# Designing a minibinder for a nuclease inhibitor

The target is a nuclease inhibitor from Alphaproteobacteria.

Target sequence: MDSATLPPDLICRPYRQLARNARLANARLDRACMALRPREWEATRTSFFPSLKETMVHLLNADRYYIDTLRGDRPGPLNPAGGRATAVEFATERAEVDDWLVEFCETLTPQALSRQISIPWPERTLTETVADTLLHVFLHGQHHRGQVHAMLSDTSVPPPQIDEFILADNGEARVEDLAALGWNEARLTH

Starting binder: MVEEYINLSRKMYEGRASEEEARRRRDLAERIRRAFAEGSEEAKEILEELAERLFYLQMEVAGV

Modelled complex:
Amino acid sequence: MDSATLPPDLICRPYRQLARNARLANARLDRACMALRPREWEATRTSFFPSLKETMVHLLNADRYYIDTLRGDRPGPLNPAGGRATAVEFATERAEVDDWLVEFCETLTPQALSRQISIPWPERTLTETVADTLLHVFLHGQHHRGQVHAMLSDTSVPPPQIDEFILADNGEARVEDLAALGWNEARLTH
Amino acid sequence: MVEEYINLSRKMYEGRASEEEARRRRDLAERIRRAFAEGSEEAKEILEELAERLFYLQMEVAGV
Repeated sequence: MDSATLPPDLICRPYRQLARNARLANARLDRACMALRPREWEATRTSFFPSLKETMVHLLNADRYYIDTLRGDRPGPLNPAGGRATAVEFATERAEVDDWLVEFCETLTPQALSRQISIPWPERTLTETVADTLLHVFLHGQHHRGQVHAMLSDTSVPPPQIDEFILADNGEARVEDLAALGWNEARLTH
Repeated sequence: MVEEYINLSRKMYEGRASEEEARRRRDLAERIRRAFAEGSEEAKEILEELAERLFYLQMEVAGV
């Protein structure tokens, strides 16, 4: 058996797992941000983007942008910063985007992964595969979640685990967080 | 308002904003937030232009 005949589940499964991990990590960060004292959400901090809010909004805007191109749509107007005035309002939008991406990845096939999409860009159009676009989305997401995690260390709320190694023996530690998503362990690990 | 906020944001992201420029950017952000809270058609236009331009700036300087 050569690599060209790998089972479709093995080819697509890493994308499904990454989307589910992102959903969990974002939910944990959203809960932490919703527990912040007033003003901590928007406070100026030493980071590349200068606040928790600005970093989280950038990540959500980037995800919406790429998701629109994955749908075959022209990216629409980005969500105005004012529509995310509070961490609660942000979390609602974040969850909707994450749920869509989880469902999108559930339906992936090897053919879908190899499909090329057009990504509008300043002064040009990029052509990328679905696979590479998703990889960028997941890498970009973890990068900025790391920045958020670091900034939370200087707030009233301890940073949650966002670098969780998802193994079967770690299931008890995440039961409550998964239940909040309406998931069981099998949903996360399959 | 939008143009000044974008120019100051570029300086901030590139690590070259002065303390005075950082304060000015914060003042502009508050004015933008108040305009959104009022919900006027002008506020909607400002926020749409700002969101798009700011996002493309972020892509340029952060490599999104």

The structures and binding effects described here may be plausible, but all are computed and none is measured.

## L47Y, F55V and V64L

What happens when L47Y, F55V and V64L are made in the binder's third helix and tail?

Predicted affinity falls, and the starting design remains the incumbent. The variant cannot be placed reliably on the target. Originally, binder F55 rests against the target's N61, A62, Y65 and L78, V64 meets target H140, and L47 grazes target P80. Valine may be too short to fill the space at 55, though any of the replacements could contribute.

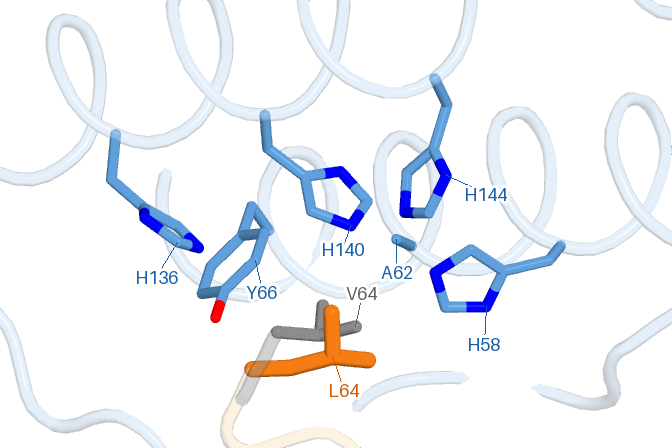
V64L near target H140 and H144, with the old side chain gray, the new one orange and target residues blue. In every panel, a dashed line is a polar contact in that particular model; the text counts only contacts that most of the models share.

## Y13H, F36P and Y56R

How does the binder fare with Y13H, F36P and Y56R, one in each helix?

Predicted affinity falls sharply, no dependable pose emerges, and the incumbent stays. Binder Y13 normally touches the target's F49, P50 and E54, hydrogen bonding to the last. Binder Y56 lies against target Y65 and P122 and hydrogen bonds to Y65. Losing both tyrosines probably costs packing, and proline may distort the second helix, where F36 only skims the target.

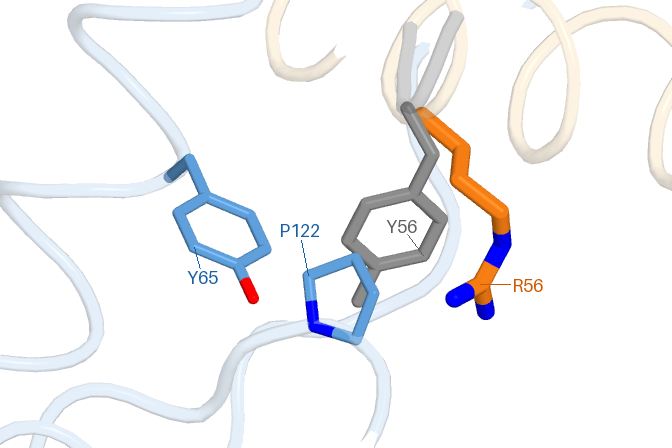
Y56R near target Y65 and P122, with the variant laid onto the earlier pose.

## A29P, E52R and M59Y

What do A29P, E52R and M59Y do together?

They raise predicted affinity, and the variant becomes the incumbent. In the third helix, binder E52 only brushed target L78, whereas R52 hydrogen bonds to the backbone of target P75 and G76, despite the like charge of target R74 nearby. Binder Y59 meets target W121 as methionine did, while position 29 has no lasting contact before or after.

The pose also shifts: binder Y13 leaves target E54 and gains F48, and binder E48 and F55 reach target P77 and W121, respectively. No single replacement can be credited.

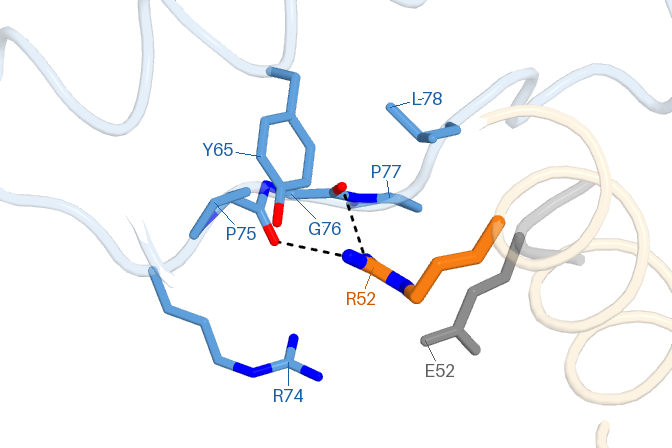
E52R beside target R74, P75 and G76.

## R33E

Does reversing a charge in the second helix with R33E matter?

Predicted affinity rises, and E33 joins the incumbent. Binder R33 sat close to the target's K53, another positive charge. Glutamate removes that pairing and settles against target G83 and R84, while binder P29 gains contact with target G82. The likely explanation is that an acid suits these positively charged surroundings.

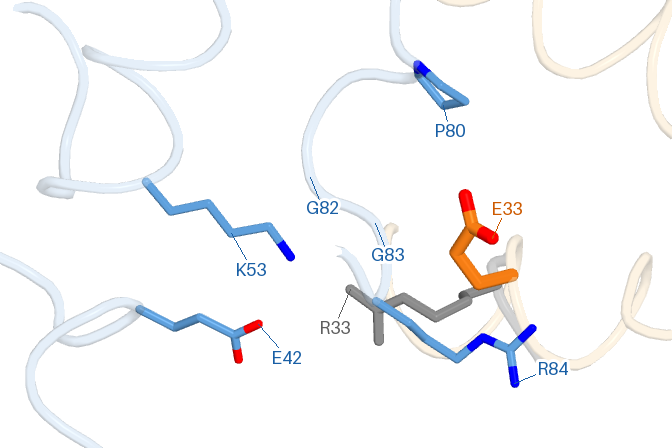
R33E among target K53, G83 and R84.

## A37G and E49D

What comes of A37G in a binder loop and E49D in the third helix?

A rise in predicted affinity follows, and both are carried forward. Neither position touches the target steadily, before or after. Elsewhere, binder E33 trades its packing for a salt bridge with target R84, and binder R26 hydrogen bonds to target T44, while binder E48 loses a bond to the target's L78 backbone. The benefit is presumably indirect, perhaps through small backbone adjustments.

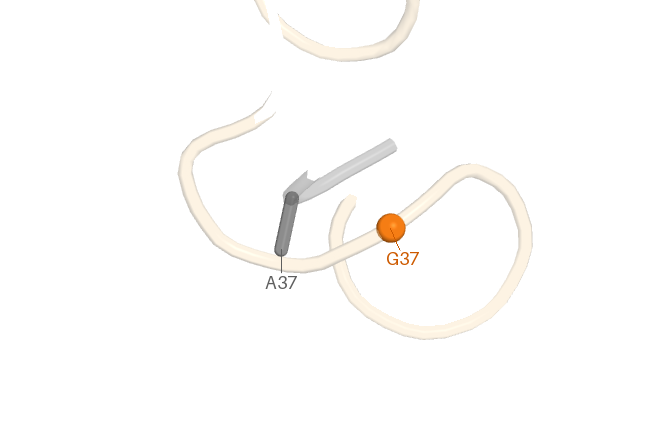
A37G with the old binder laid onto the new pose and no target residue near enough to draw.

## A62Y

How does A62Y, near the end of the third helix, affect the design?

Predicted affinity drops steeply, so alanine stays. Binder A62 sits against target F48. Tyrosine keeps that contact, adds target F49 and hydrogen bonds to the F48 backbone. However, binder Y13 loses target F48, and binder V64 loses target F49 and H144. The large ring appears to displace its neighbours, costing more than its new contacts supply.

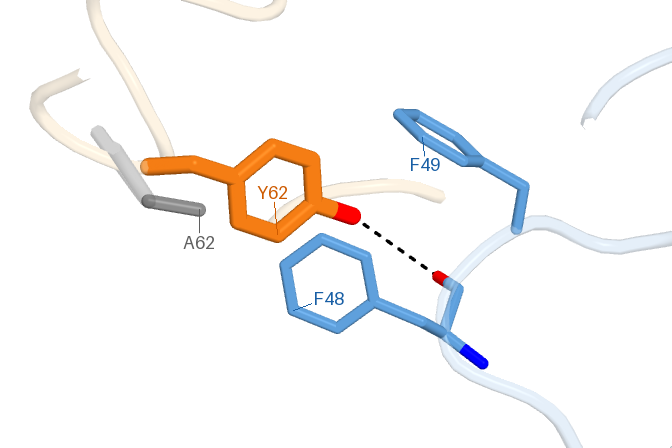
A62Y beside target F48 and F49.

## Y13Q, A51M and Y56K

What is the effect of Y13Q, A51M and Y56K?

The fall in predicted affinity is large, the binder's placement becomes uncertain, and the incumbent holds. Binder Y13 had lain against the target's F48 and F49, and binder Y56 against its Y65, W121 and P122. Flexible polar side chains are probably poor substitutes on these ring-rich surfaces. Methionine may also crowd target L78, which binder A51 already touches.

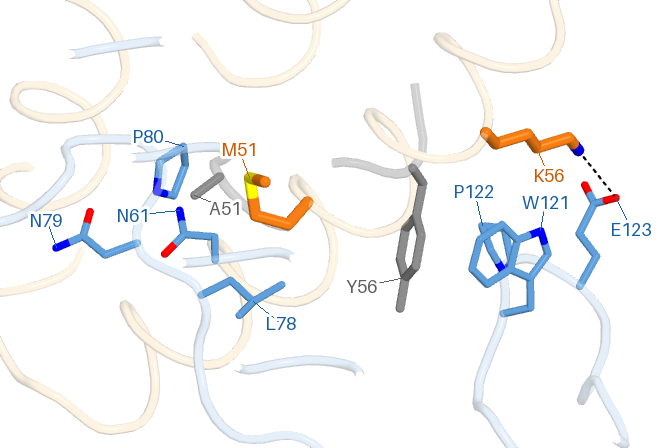
Y56K and A51M, with target residues including L78, W121 and P122.

## Y13F, E48Y and A51T

Where do Y13F, E48Y and A51T leave the binder?

Predicted affinity falls, and none is kept. Binder F13 preserves the contacts with target F48 and F49. In the third helix, Y48 still meets target P77 and T51 still meets target L78, and both add target P80. Binder V64 loses target F49. These contacts do not readily explain the decline, although threonine is generally less suited to a helix than alanine.

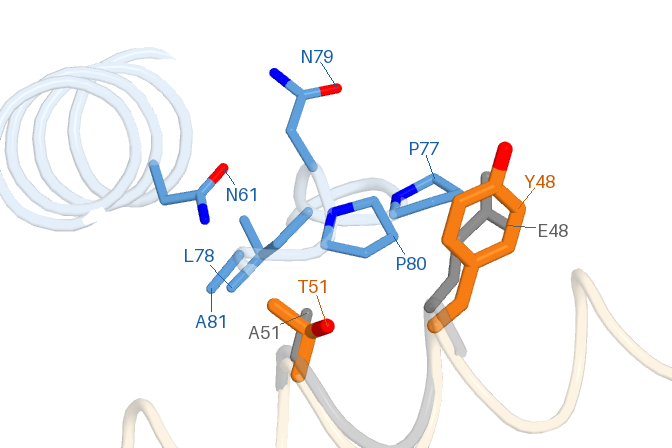
A51T and E48Y near target P77, L78 and P80.

## V64L

What does V64L do on its own?

It lowers predicted affinity, so the incumbent retains valine. At the binder's tip, both side chains touch the target's F48, F49 and H144, and binder R52 even picks up target P75. The contacts offer no clear reason for the loss.

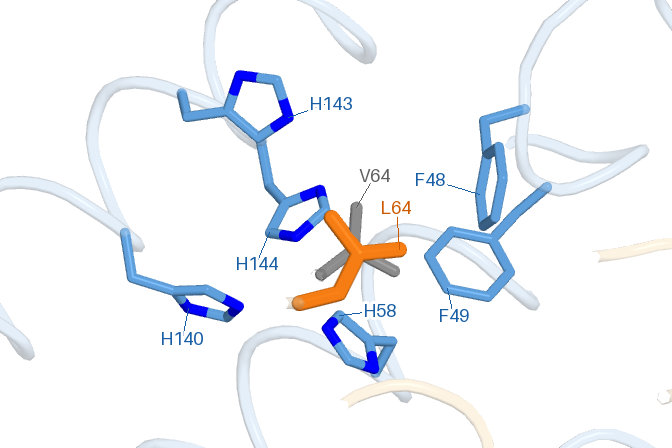
V64L near target F48, F49 and H144.

## Y13R, R25L and Y56R

How do Y13R, R25L and Y56R change the prediction?

Predicted affinity falls a long way, without a trustworthy pose, and the incumbent is unchanged. Both binder tyrosines again give up their rings, and leucine cannot make the salt bridge from binder R25 to target E54. Each trial that replaces Y13 and Y56 together has lost its pose, suggesting that at least one is important without showing which.

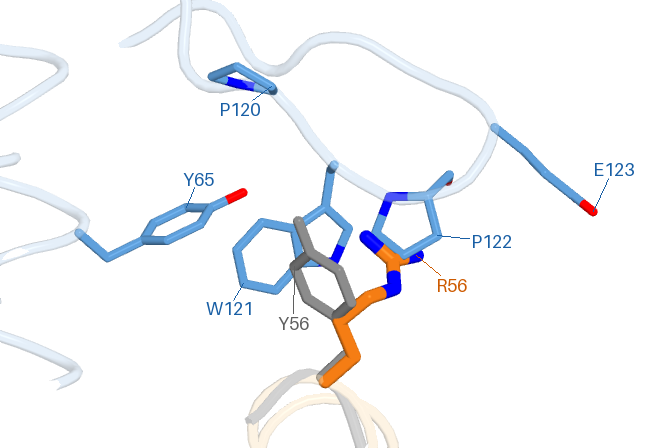
Y56R near target Y65, W121 and P122, with the variant laid onto the earlier pose.

## R26Y and Q58M

What follows from R26Y in the second helix and Q58M in the third?

Predicted affinity goes down, and both are set aside. Binder R26 hydrogen bonded to target T44, but tyrosine merely grazes target E42. Binder M58 keeps the target's F49 and H58 and adds F48, yet loses glutamine's hydrogen bond to H58. The binder also gains contacts with target A81 as its A51 and F55 leave target L78. The lost hydrogen bonds and L78 packing may outweigh the gains.

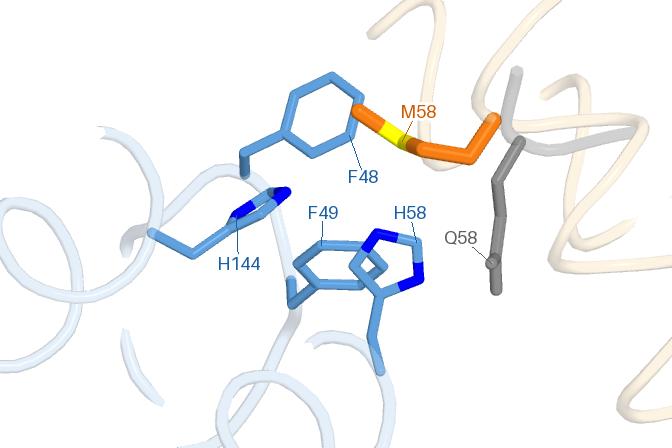
Q58M among target F48, F49, H58 and H144.

## P29G, E33I and E48Y

How does the design respond to P29G, E33I and E48Y?

Its predicted affinity falls, leaving the incumbent in place. Binder G29 loses proline's contact with target G82. Binder I33 leans on target G82 and G83 but cannot form the salt bridge with R84, and binder Y48 meets target P77 just as glutamate did. The result fits a preference for an acid at 33, though glycine may also loosen the second helix.

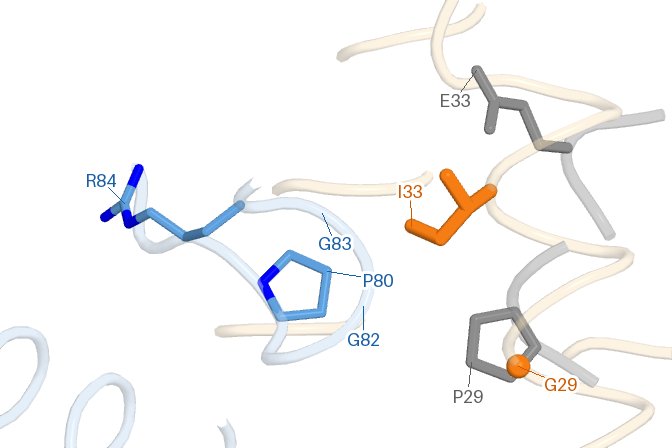
E33I and P29G beside target G82, G83 and R84.

## E38Q, R52Q and V64A

What happens with E38Q, R52Q and V64A?

Predicted affinity declines, and the incumbent stands. In the binder's loop, Q38 gives up a salt bridge with target R84. Binder Q52 loses the bonds to the target's P75 and G76 backbone, and binder A64 keeps target F49 but loses F48 and H144. New contacts at target P80 and A81 apparently do not compensate.

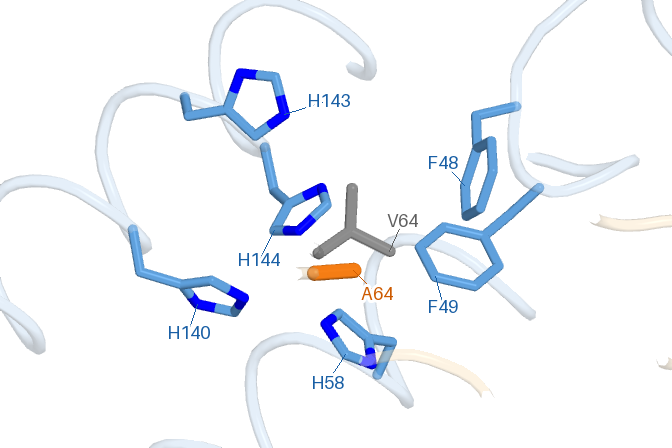
V64A near target F48, F49 and H144.

## A51G, F55L and Q58Y

What do A51G, F55L and Q58Y bring to the third helix?

Predicted affinity rises, and this variant takes over as the incumbent. Binder Q58 touched target F49 and H58, hydrogen bonding to H58. Y58 spans the target's F48, F49, H58 and H144 and bonds to H144 instead, so it offers both a ring and a polar tip to this aromatic cluster.

Binder L55 retains target A62, Y65 and L78 but releases W121, and G51 now only brushes L78. Binder Y5 and P29 reach target A81, whose backbone hydrogen bonds to that of binder L47. The smaller residues may let the helix settle differently, but the three effects cannot be separated.

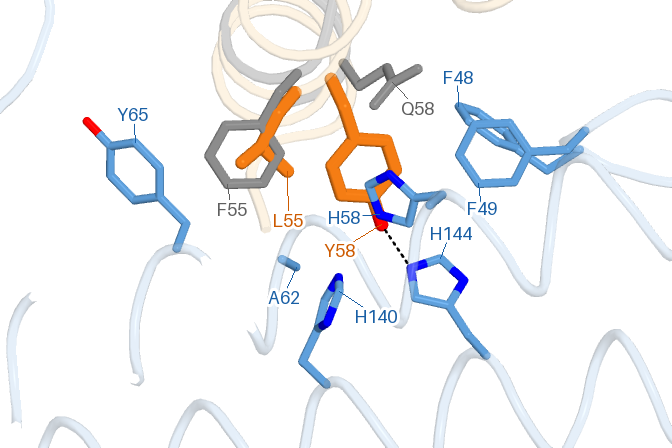
F55L and Q58Y, with target residues including F48, F49, H58, Y65 and H144.

## P29A, L50V and L55M

How do P29A, L50V and L55M compare with the incumbent?

Predicted affinity falls heavily, and none is adopted. Binder A29 loses proline's contacts with target A81 and G82. Binder M55 keeps target A62 and Y65 but loses L78, which binder R52 also leaves. Position 50 goes from grazing target A81 to resting on P80, and the backbone bond between binder L47 and target A81 disappears. Together, these changes suggest a poorer fit along this target loop.

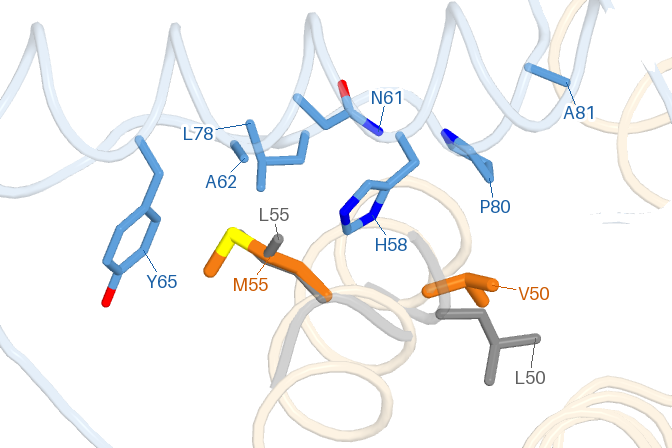
L55M and L50V near target Y65, L78, P80 and A81.

## What this target wants from a binder

The best design overall carries A29P, R33E, A37G, E49D, A51G, E52R, F55L, Q58Y and M59Y, and its predicted affinity is far above that of the start.

Final binder: MVEEYINLSRKMYEGRASEEEARRRRDLPERIERAFGEGSEEAKEILEDLGRRLLYLYYEVAGV

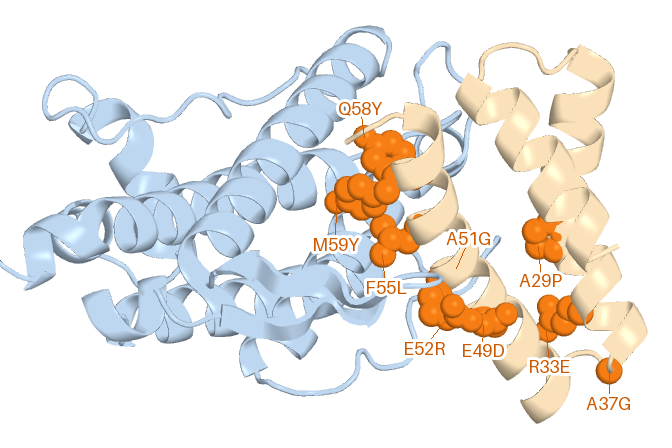
The final complex, with the target pale blue, the binder pale orange and side chains that differ from the start as orange spheres.

The predictions favor aromatic side chains facing the target's rings. Binder Y13 and Y58 meet target F48 and F49, with Y58 also bonding to H144. Binder Y56 covers target Y65, W121 and P122, while Y59 lies against W121 and hydrogen bonds to target Y66 and H136.

Along the target's loop from L78 to G82, they favor a close fit, supplied by binder P29, the L47 backbone, R52 and a hydrophobic L55, with glycine at 51. At the edges, they favor binder R25 opposite target E54, binder R26 by target T44, and an acid at binder position 33 near the target's K53 and R84. Most of these preferences are inferred from grouped replacements.

The predictions argue against tyrosine at binder position 62, leucine at 64, a positive charge at 33, and exchanging both Y13 and Y56 for polar or charged residues.